Scientist: This site on a bacterial CBS domain-containing protein combines strand backbone, nonpolar side chains and acidic groups. How can a nanobody bury the greasy parts while satisfying the polar ones?

Target: MLRSMLVKDYMIGDQLAFTPATNLLKAVHKLLEHRLSGAPVVDENARLIGFLSEKDCLKAALDASYFRSEEGLVRDFMSTDVVAVSTDATLIDAIQIFVSSSFSRLPVVEGARLVGQISRHDILKGLERLR

Starting nanobody: QVQLVETGGGLVQAGGSLRLSCAASGNHIELFTMGWYRQAPGKQRELVAAISLIGRPNYADSVQGRFTISRDNAKNAVYLQMNSLTPEDTAVYFCNAELPGSLVYSGELNYWGQGTQVTVSS

Predicted starting complex, target first:
């Protein structure tokens, strides 16, 4: 039963994302406004190319020139070391990842294109419906 | 950006034991399937043992019951306990990290150590 359940059937398709050209201070504002610890970064074709976390933003705060400059961009501080789950992954695959790691949610991609996110909550919700 | 360094190889007499260690450094090590492969002179590299991200081991038939693979994610380390060694176990042993196909990662999907020599004398 779980083997036939796919990530794409349980993911959430709407989420905050930045571009690499997004102003860093504006990105910080958006993270605070949405109460998010981070958000994915996509290019003009919606390809997942990075992730900007609150930690990345704090690292930027140590560089006073960026915090006082309108030139600070998401691309200057984002992580390019990005992990995502394929839309074709099974729910079991996602469960194994969440059990073995500290991730509470992951970006979901179709090829390189960001299409959504999946969380521990989304999975538990899906499992509850099977009862 | 994962680096793997093997230690614990050496010379041992038949019937003896060795413990191999693989130190992993880099991001997201806990998501990889970790494994040990070996290559004897004139032979193709072959799987010895693998251990999944949830800790489920898998062994080659030739080592089943004699070798034990384990992982310690807190230390980013993988171990291979090799008991009841025979001359046929003589090979260079390689640590391997392979990302599950369900994941997409900006880095490499497969990483190899440089290997450690195990020699079992009769």
């Amino acid at each position: 039963m779980l083997r036939s359940m796919l990530v794409k059937d349980y993911m959430i398709g709407d989420q905050l994302a930045f571009t690499p050209a997004t102003n860093l201070l504006k990105a910080v504002h958006k993270l605070l406004e949405h109460r998010l610890s981070g958000a994915p970064v996509v290019d003009e074709n919606a390809r997942l190319i990075g992730f900007l976390s609150e930690k990345d933003c704090l690292k930027a705060a140590l560089d006073a020139s960026y915090f006082r400059s309108e030139e600070g961009l998401v691309r200057d501080f984002m992580s390019t070391d990005v992990v995502a789950v394929s839309t074709d992954a099974t729910l079991i695959d996602a469960i194994q990842i969440f059990v073995s790691s500290s991730f509470s949610r992951l970006p979901v991609v179709e090829g390189a294109r960001l299409v959504g996110q999946i969380s521990r909550h989304d999975i538990l919700k899906g499992l509850e419906r099977l009862r | 950006q994962v680096q793997l360094v093997e230690t614990g190889g050496g010379l041992v007499q038949a019937g003896g034991s060795l413990r191999l260690s693989c130190a992993a450094s880099g991001n997201h090590i806990e998501l990889f399937t970790m494994g040990w492969y070996r290559q004897a002179p004139g032979k193709q590299r072959e799987l010895v043992a693998a251990i999944s991200l949830i800790g489920r081991p898998n062994y080659a038939d030739s080592v089943q019951g004699r070798f034990t693979i384990s992982r310690d994610n807190a230390k980013n380390a993988v171990y291979l306990q090799m008991n009841s060694l025979t001359p046929e176990d003589t090979a260079v042993y390689f640590c391997n990290a392979e990302l599950p196909g369900s994941l997409v990662y900006s880095g490499e999907l497969n990483y190899w150590g440089q290997g450690t020599q195990v020699t079992v004398s009769s």

Colleague: All structures and binding effects here are computed, not measured. Numbering is sequential along each chain, not an antibody scheme. The binder's CDR3 pairs backbone to backbone with target V82, A84 and S86, CDR1 lies by target D81 and V83, and CDR2 meets the helix carrying target Q96, I97 and S100. Each trial starts from the best design so far, the parent.

Scientist: The first trial is V104Y in CDR3. The valine touches target V109 and shares a backbone hydrogen bond with target A84. What is the impact?

Colleague: Predicted binding strength increases, and Y104 is kept. It retains that bond, packs against target L48, A84, V109 and A112, and hydrogen-bonds to L48's backbone. The larger ring probably covers surface that valine cannot reach.

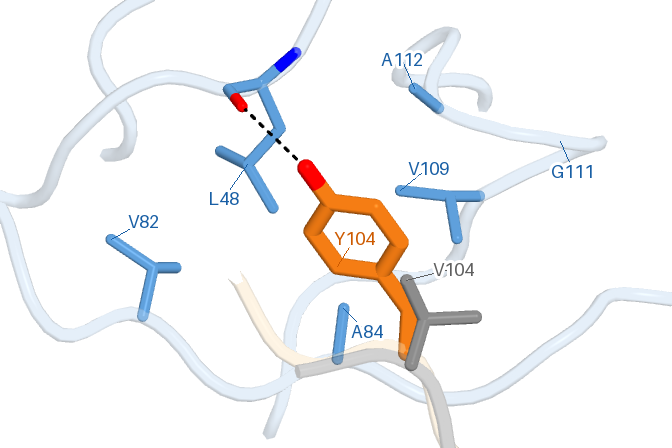
V104Y near target L48, A84 and V109, with the old side chain gray, the new one orange and target residues blue. In every panel, a dashed line is a polar contact in that particular model; a bond that most other predictions lack is treated as absent in the text.

Scientist: Next come H28E in CDR1 and L53Y in CDR2. H28 touches target V83, while L53 contacts target I97 and S100. Do they make the binder stick better?

Colleague: No, predicted binding is far worse, so the parent stands. No reliable pose emerges. Glutamate may be unwelcome near target D81, or tyrosine too bulky against the helix.

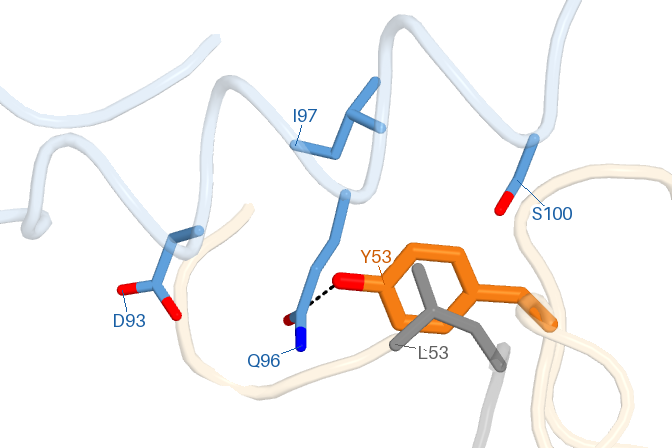
L53Y with target Q96, I97 and S100.

Scientist: Consider H28F with S102A. H28 rests on target V83; S102 touches target D93 and pairs with target S86's backbone. Do they raise, lower or preserve binding?

Colleague: They raise predicted binding, and both carry forward. F28 spreads across target D81, V82, V83 and F103, although binder Y105 leaves V83. A102 keeps serine's contacts. The broader nonpolar packing is a plausible cause, but neither mutation is tested alone.

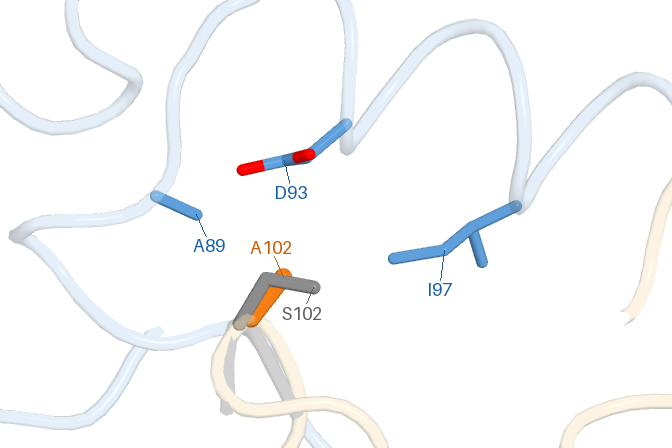
S102A with target A89, D93 and I97.

Scientist: Is binding better with F28P, A102V and Y105F? F28 covers that patch, A102 meets target S86 and D93, and Y105 hydrogen-bonds to target D81.

Colleague: No, it is predicted to be much worse, and all are dropped. The pose is uncertain. Losing the ring at 28 or the hydroxyl at 105 could matter, as could crowding at 102.

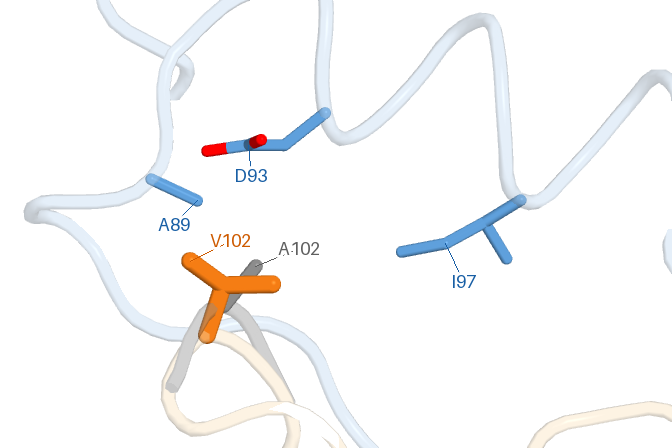
A102V with target A89, D93 and I97.

Scientist: What do E30N, L103W and Y105K do? E30 grazes target S100 and S101, L103 lies on target I97, and Y105 bonds to target D81.

Colleague: Computed binding strength falls sharply, and the parent stays. Without a dependable pose, I can only suggest that tryptophan is too large. Lysine could in principle pair with D81, so it may be blameless.

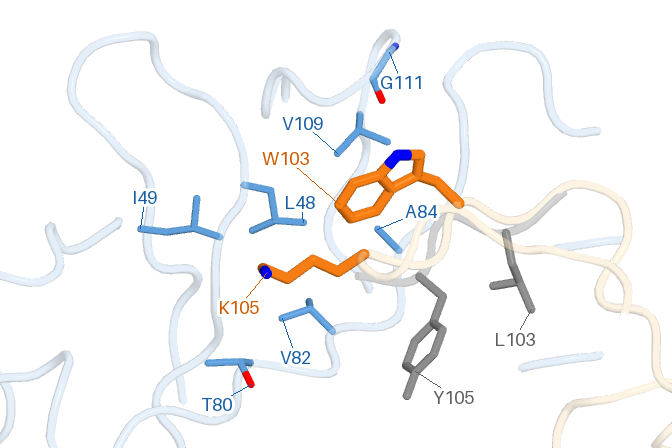
L103W and Y105K with target residues including T80, V82 and A84.

Scientist: Would N27T, L53S and Y105H help it stick? N27 and Y105 both hydrogen-bond to target D81, and L53 sits against the helix.

Colleague: No, they greatly weaken predicted binding and are discarded. The binder cannot be placed with confidence. Both partners of D81 change while serine removes nonpolar bulk, so several losses may add up.

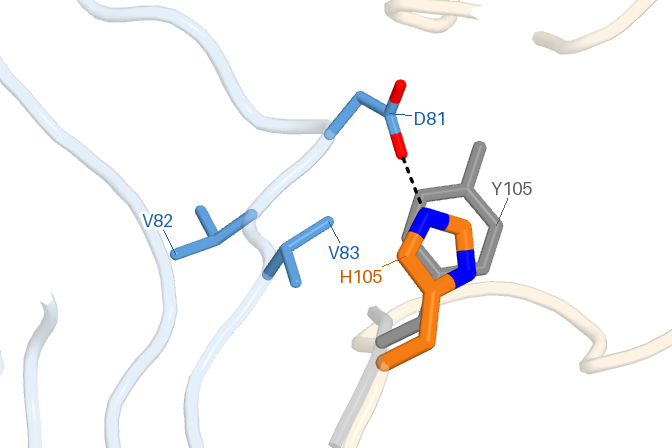
Y105H with target D81, V82 and V83.

Scientist: Take Y104L with Y105V. Y104 covers the patch around target L48 and V109, and Y105 engages target D81. Which way does binding move?

Colleague: Far down in the prediction, so both tyrosines remain. No trustworthy pose results. These smaller side chains presumably reach less surface, and neither can hydrogen-bond.

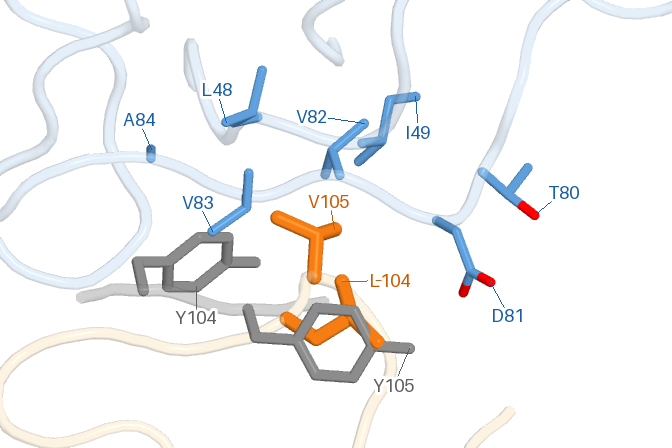
Y104L and Y105V, laid onto the parent's pose, with target L48, D81 and A84.

Scientist: Does it bind better with F28Y, A102L and L103Q? The old residues touch target V83 and its neighbors, target D93 and S86, and target I97, respectively.

Colleague: No, the modelled binding is far worse, and the parent is unchanged. The pose is unresolved. Two nonpolar contacts acquire polar groups and a small residue grows, any of which could be costly.

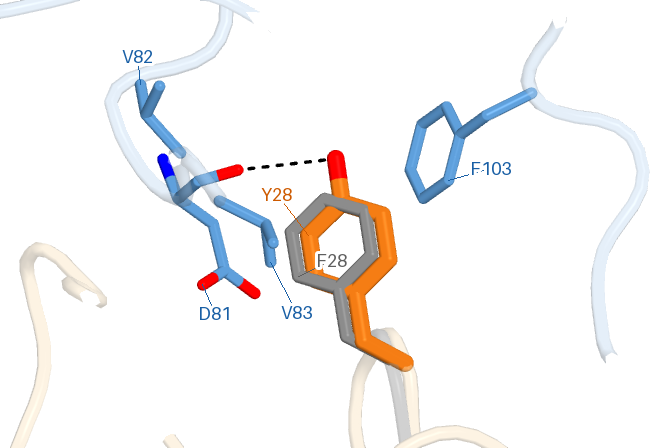
F28Y with target D81, V83 and F103.

Scientist: What is the effect of L103F with Y105F? L103 contacts target I97, and Y105 bonds to target D81.

Colleague: Predicted binding strength decreases greatly, and neither is kept. Binder F103 packs on target V85, D93 and I97, and binder L53 gains target Q96, but F105 only brushes target V82 and V83. Losing the bond to D81 may outweigh the added packing, or the ring at 103 may fit poorly.

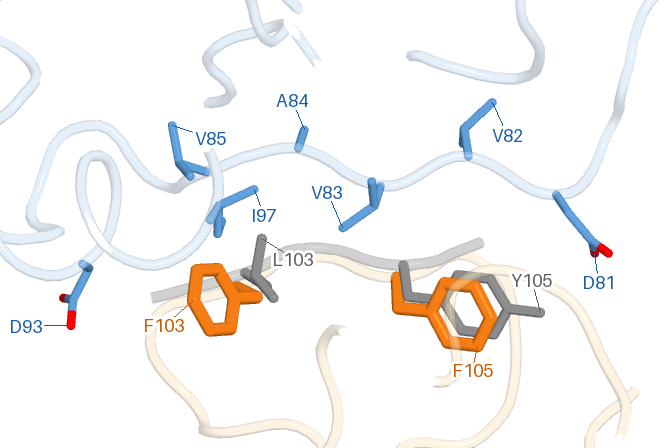
L103F and Y105F with target D81, V85 and I97.

Scientist: Do N27L, L53F and Y105F improve the grip? N27 and Y105 bond to target D81, and L53 touches target I97 and S100.

Colleague: No, binding is expected to be much worse, so they are set aside. There is no convincing pose. D81 loses both hydrogen-bond donors, a likely penalty, though the ring at 53 could contribute.

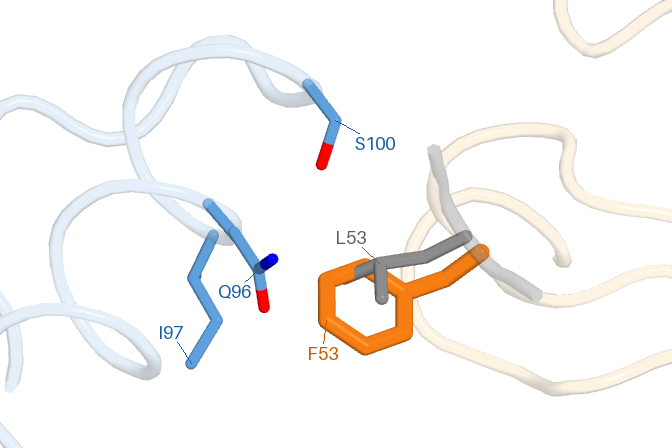
L53F with target Q96, I97 and S100.

Scientist: Consider F28L with G101Y. F28 spans target D81, V82, V83 and F103, while binder G101, in CDR3, skims target S86. Is binding raised, lowered or preserved?

Colleague: The prediction lowers it steeply, and the parent holds. L28 keeps only target V83 and F103, and Y101 finds no lasting contact, although binder L103 gains V83. Reduced coverage or the loss of glycine's flexibility might explain it.

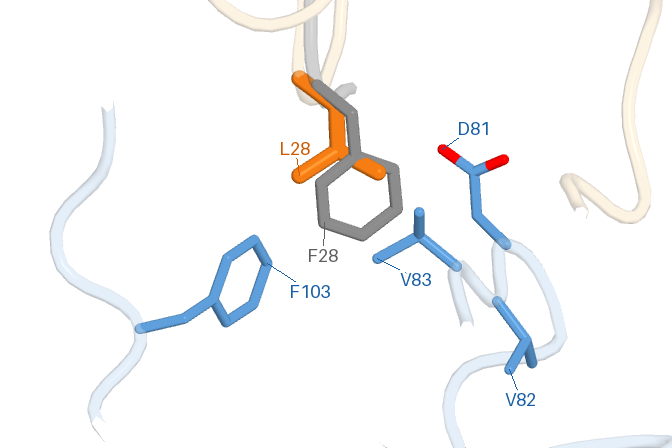
F28L with target D81, V82, V83 and F103.

Scientist: Is it better with N27Y and Y104I? N27 bonds to target D81, and Y104 lies across target L48, A84, V109 and A112.

Colleague: No, far worse by prediction, and both are rejected. The pose is again doubtful. Isoleucine may give up the ring's reach, and tyrosine may not fit asparagine's place.

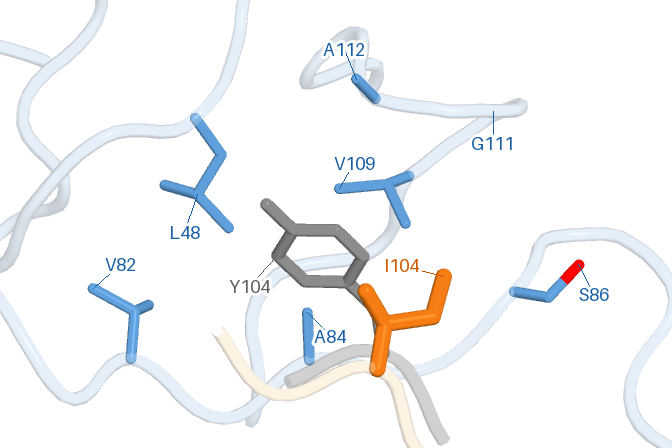
Y104I with target L48, A84 and V109.

Scientist: How do E30Y and S106T affect binding? E30 hardly reaches target S100 and S101; S106, in CDR3, hydrogen-bonds to the backbone of target T80 and V82.

Colleague: Predicted binding strength increases, making this the parent. Y30 packs on both serines, while T106 keeps the bonds and adds packing on target I49 and V82. Binder Y105 regains target V83, and binder L53 loses a backbone bond to S100. Threonine plausibly suits this spot by adding a methyl while retaining the hydroxyl, but the gain could come from either mutation.

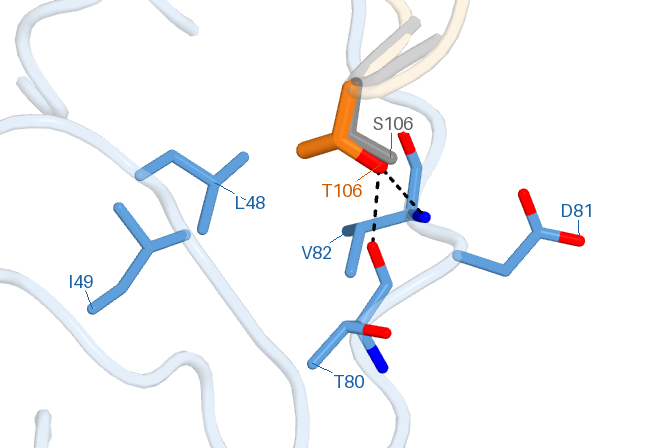
S106T with target I49, T80 and V82.

Scientist: Do L31F and Y104D make it stick better? L31, in CDR1, touches target V83, and Y104 covers the patch around target L48.

Colleague: No, they make predicted binding much worse and are dropped. No firm pose appears. A carboxylate on that nonpolar patch is probably costly, and phenylalanine could crowd V83.

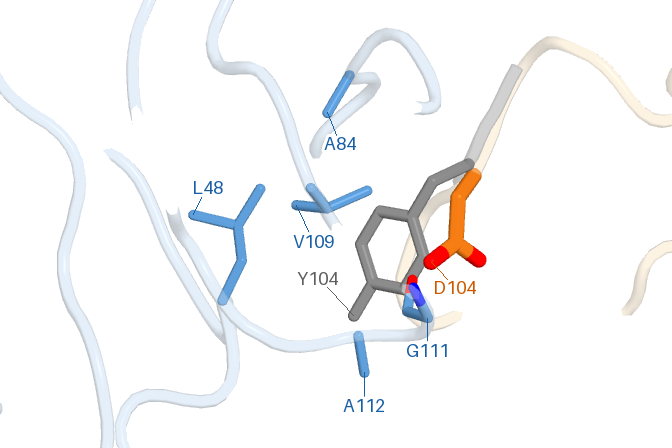
Y104D, laid onto the parent's pose, with target L48, A84 and V109.

Scientist: Consider Y105R, G107K and L109R, all in CDR3. Y105 bonds to target D81 and touches target V83; the other two have no steady contact. Where does binding go?

Colleague: Predicted binding rises, and all three carry forward. R105 forms a salt bridge with D81 and still packs on V83, K107 touches D81, and R109 makes no stable contact. Binder L53 recovers its bond to target S100. Binder Y104 gains target G111 but loses its bond to target L48, and binder T106 loses its packing on target V82. Positive charge near the aspartate probably helps, though no mutation is isolated.

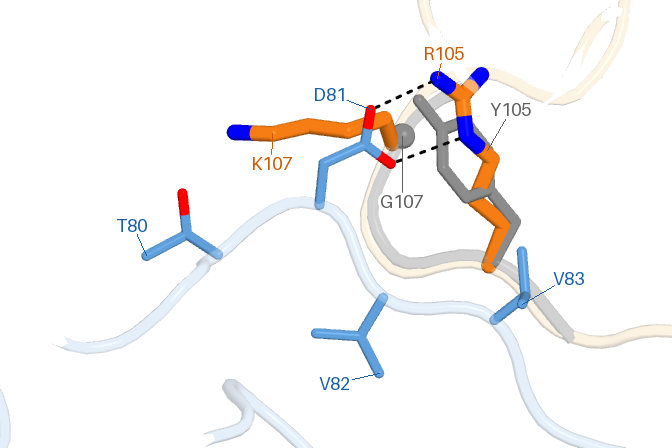
Y105R and G107K with target T80, D81 and V83.

Scientist: Does the binder do better with F28R? F28 packs on target D81, V83 and F103.

Colleague: No, predicted binding is far worse, so F28 stays. R28 makes no persistent target contact, and CDR3 packing shifts slightly. Even near D81, this position appears to need nonpolar surface more than charge.

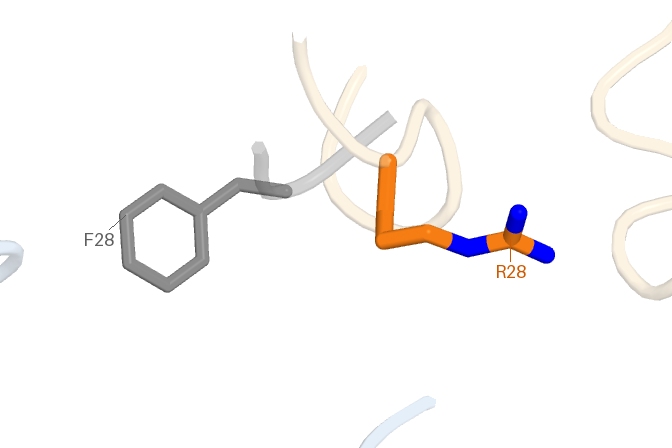
F28R, with the parent laid onto the new pose and no target residue close enough to draw.

Scientist: Which design is best overall?

Colleague: The one carrying H28F, E30Y, S102A, V104Y, Y105R, S106T, G107K and L109R. It has a confident modelled interface and is predicted to bind far better than the start.

Final nanobody: QVQLVETGGGLVQAGGSLRLSCAASGNFIYLFTMGWYRQAPGKQRELVAAISLIGRPNYADSVQGRFTISRDNAKNAVYLQMNSLTPEDTAVYFCNAELPGALYRTKERNYWGQGTQVTVSS

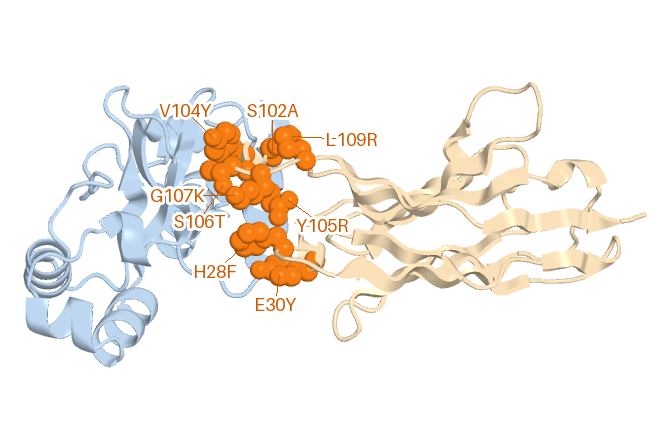
The final complex, with the target pale blue, the binder pale orange and side chains that differ from the start as orange spheres.

Scientist: So what does this target want from a binder?

Colleague: The predictions favor CDR3 backbone pairing through binder positions 102, 104 and 106, with tyrosine at 104 over target L48 and V109, and phenylalanine at 28 over target V83 and F103. Single mutations support those two rings.

With less certainty, they favor N27, R105 and K107 around target D81, a small residue at 102, threonine at 106, tyrosine at 30, and leucines at 31, 53 and 103. Avoid arginine at 28, and be wary of charge at 104, extra bulk at 53 or 103, and leaving D81 without polar partners.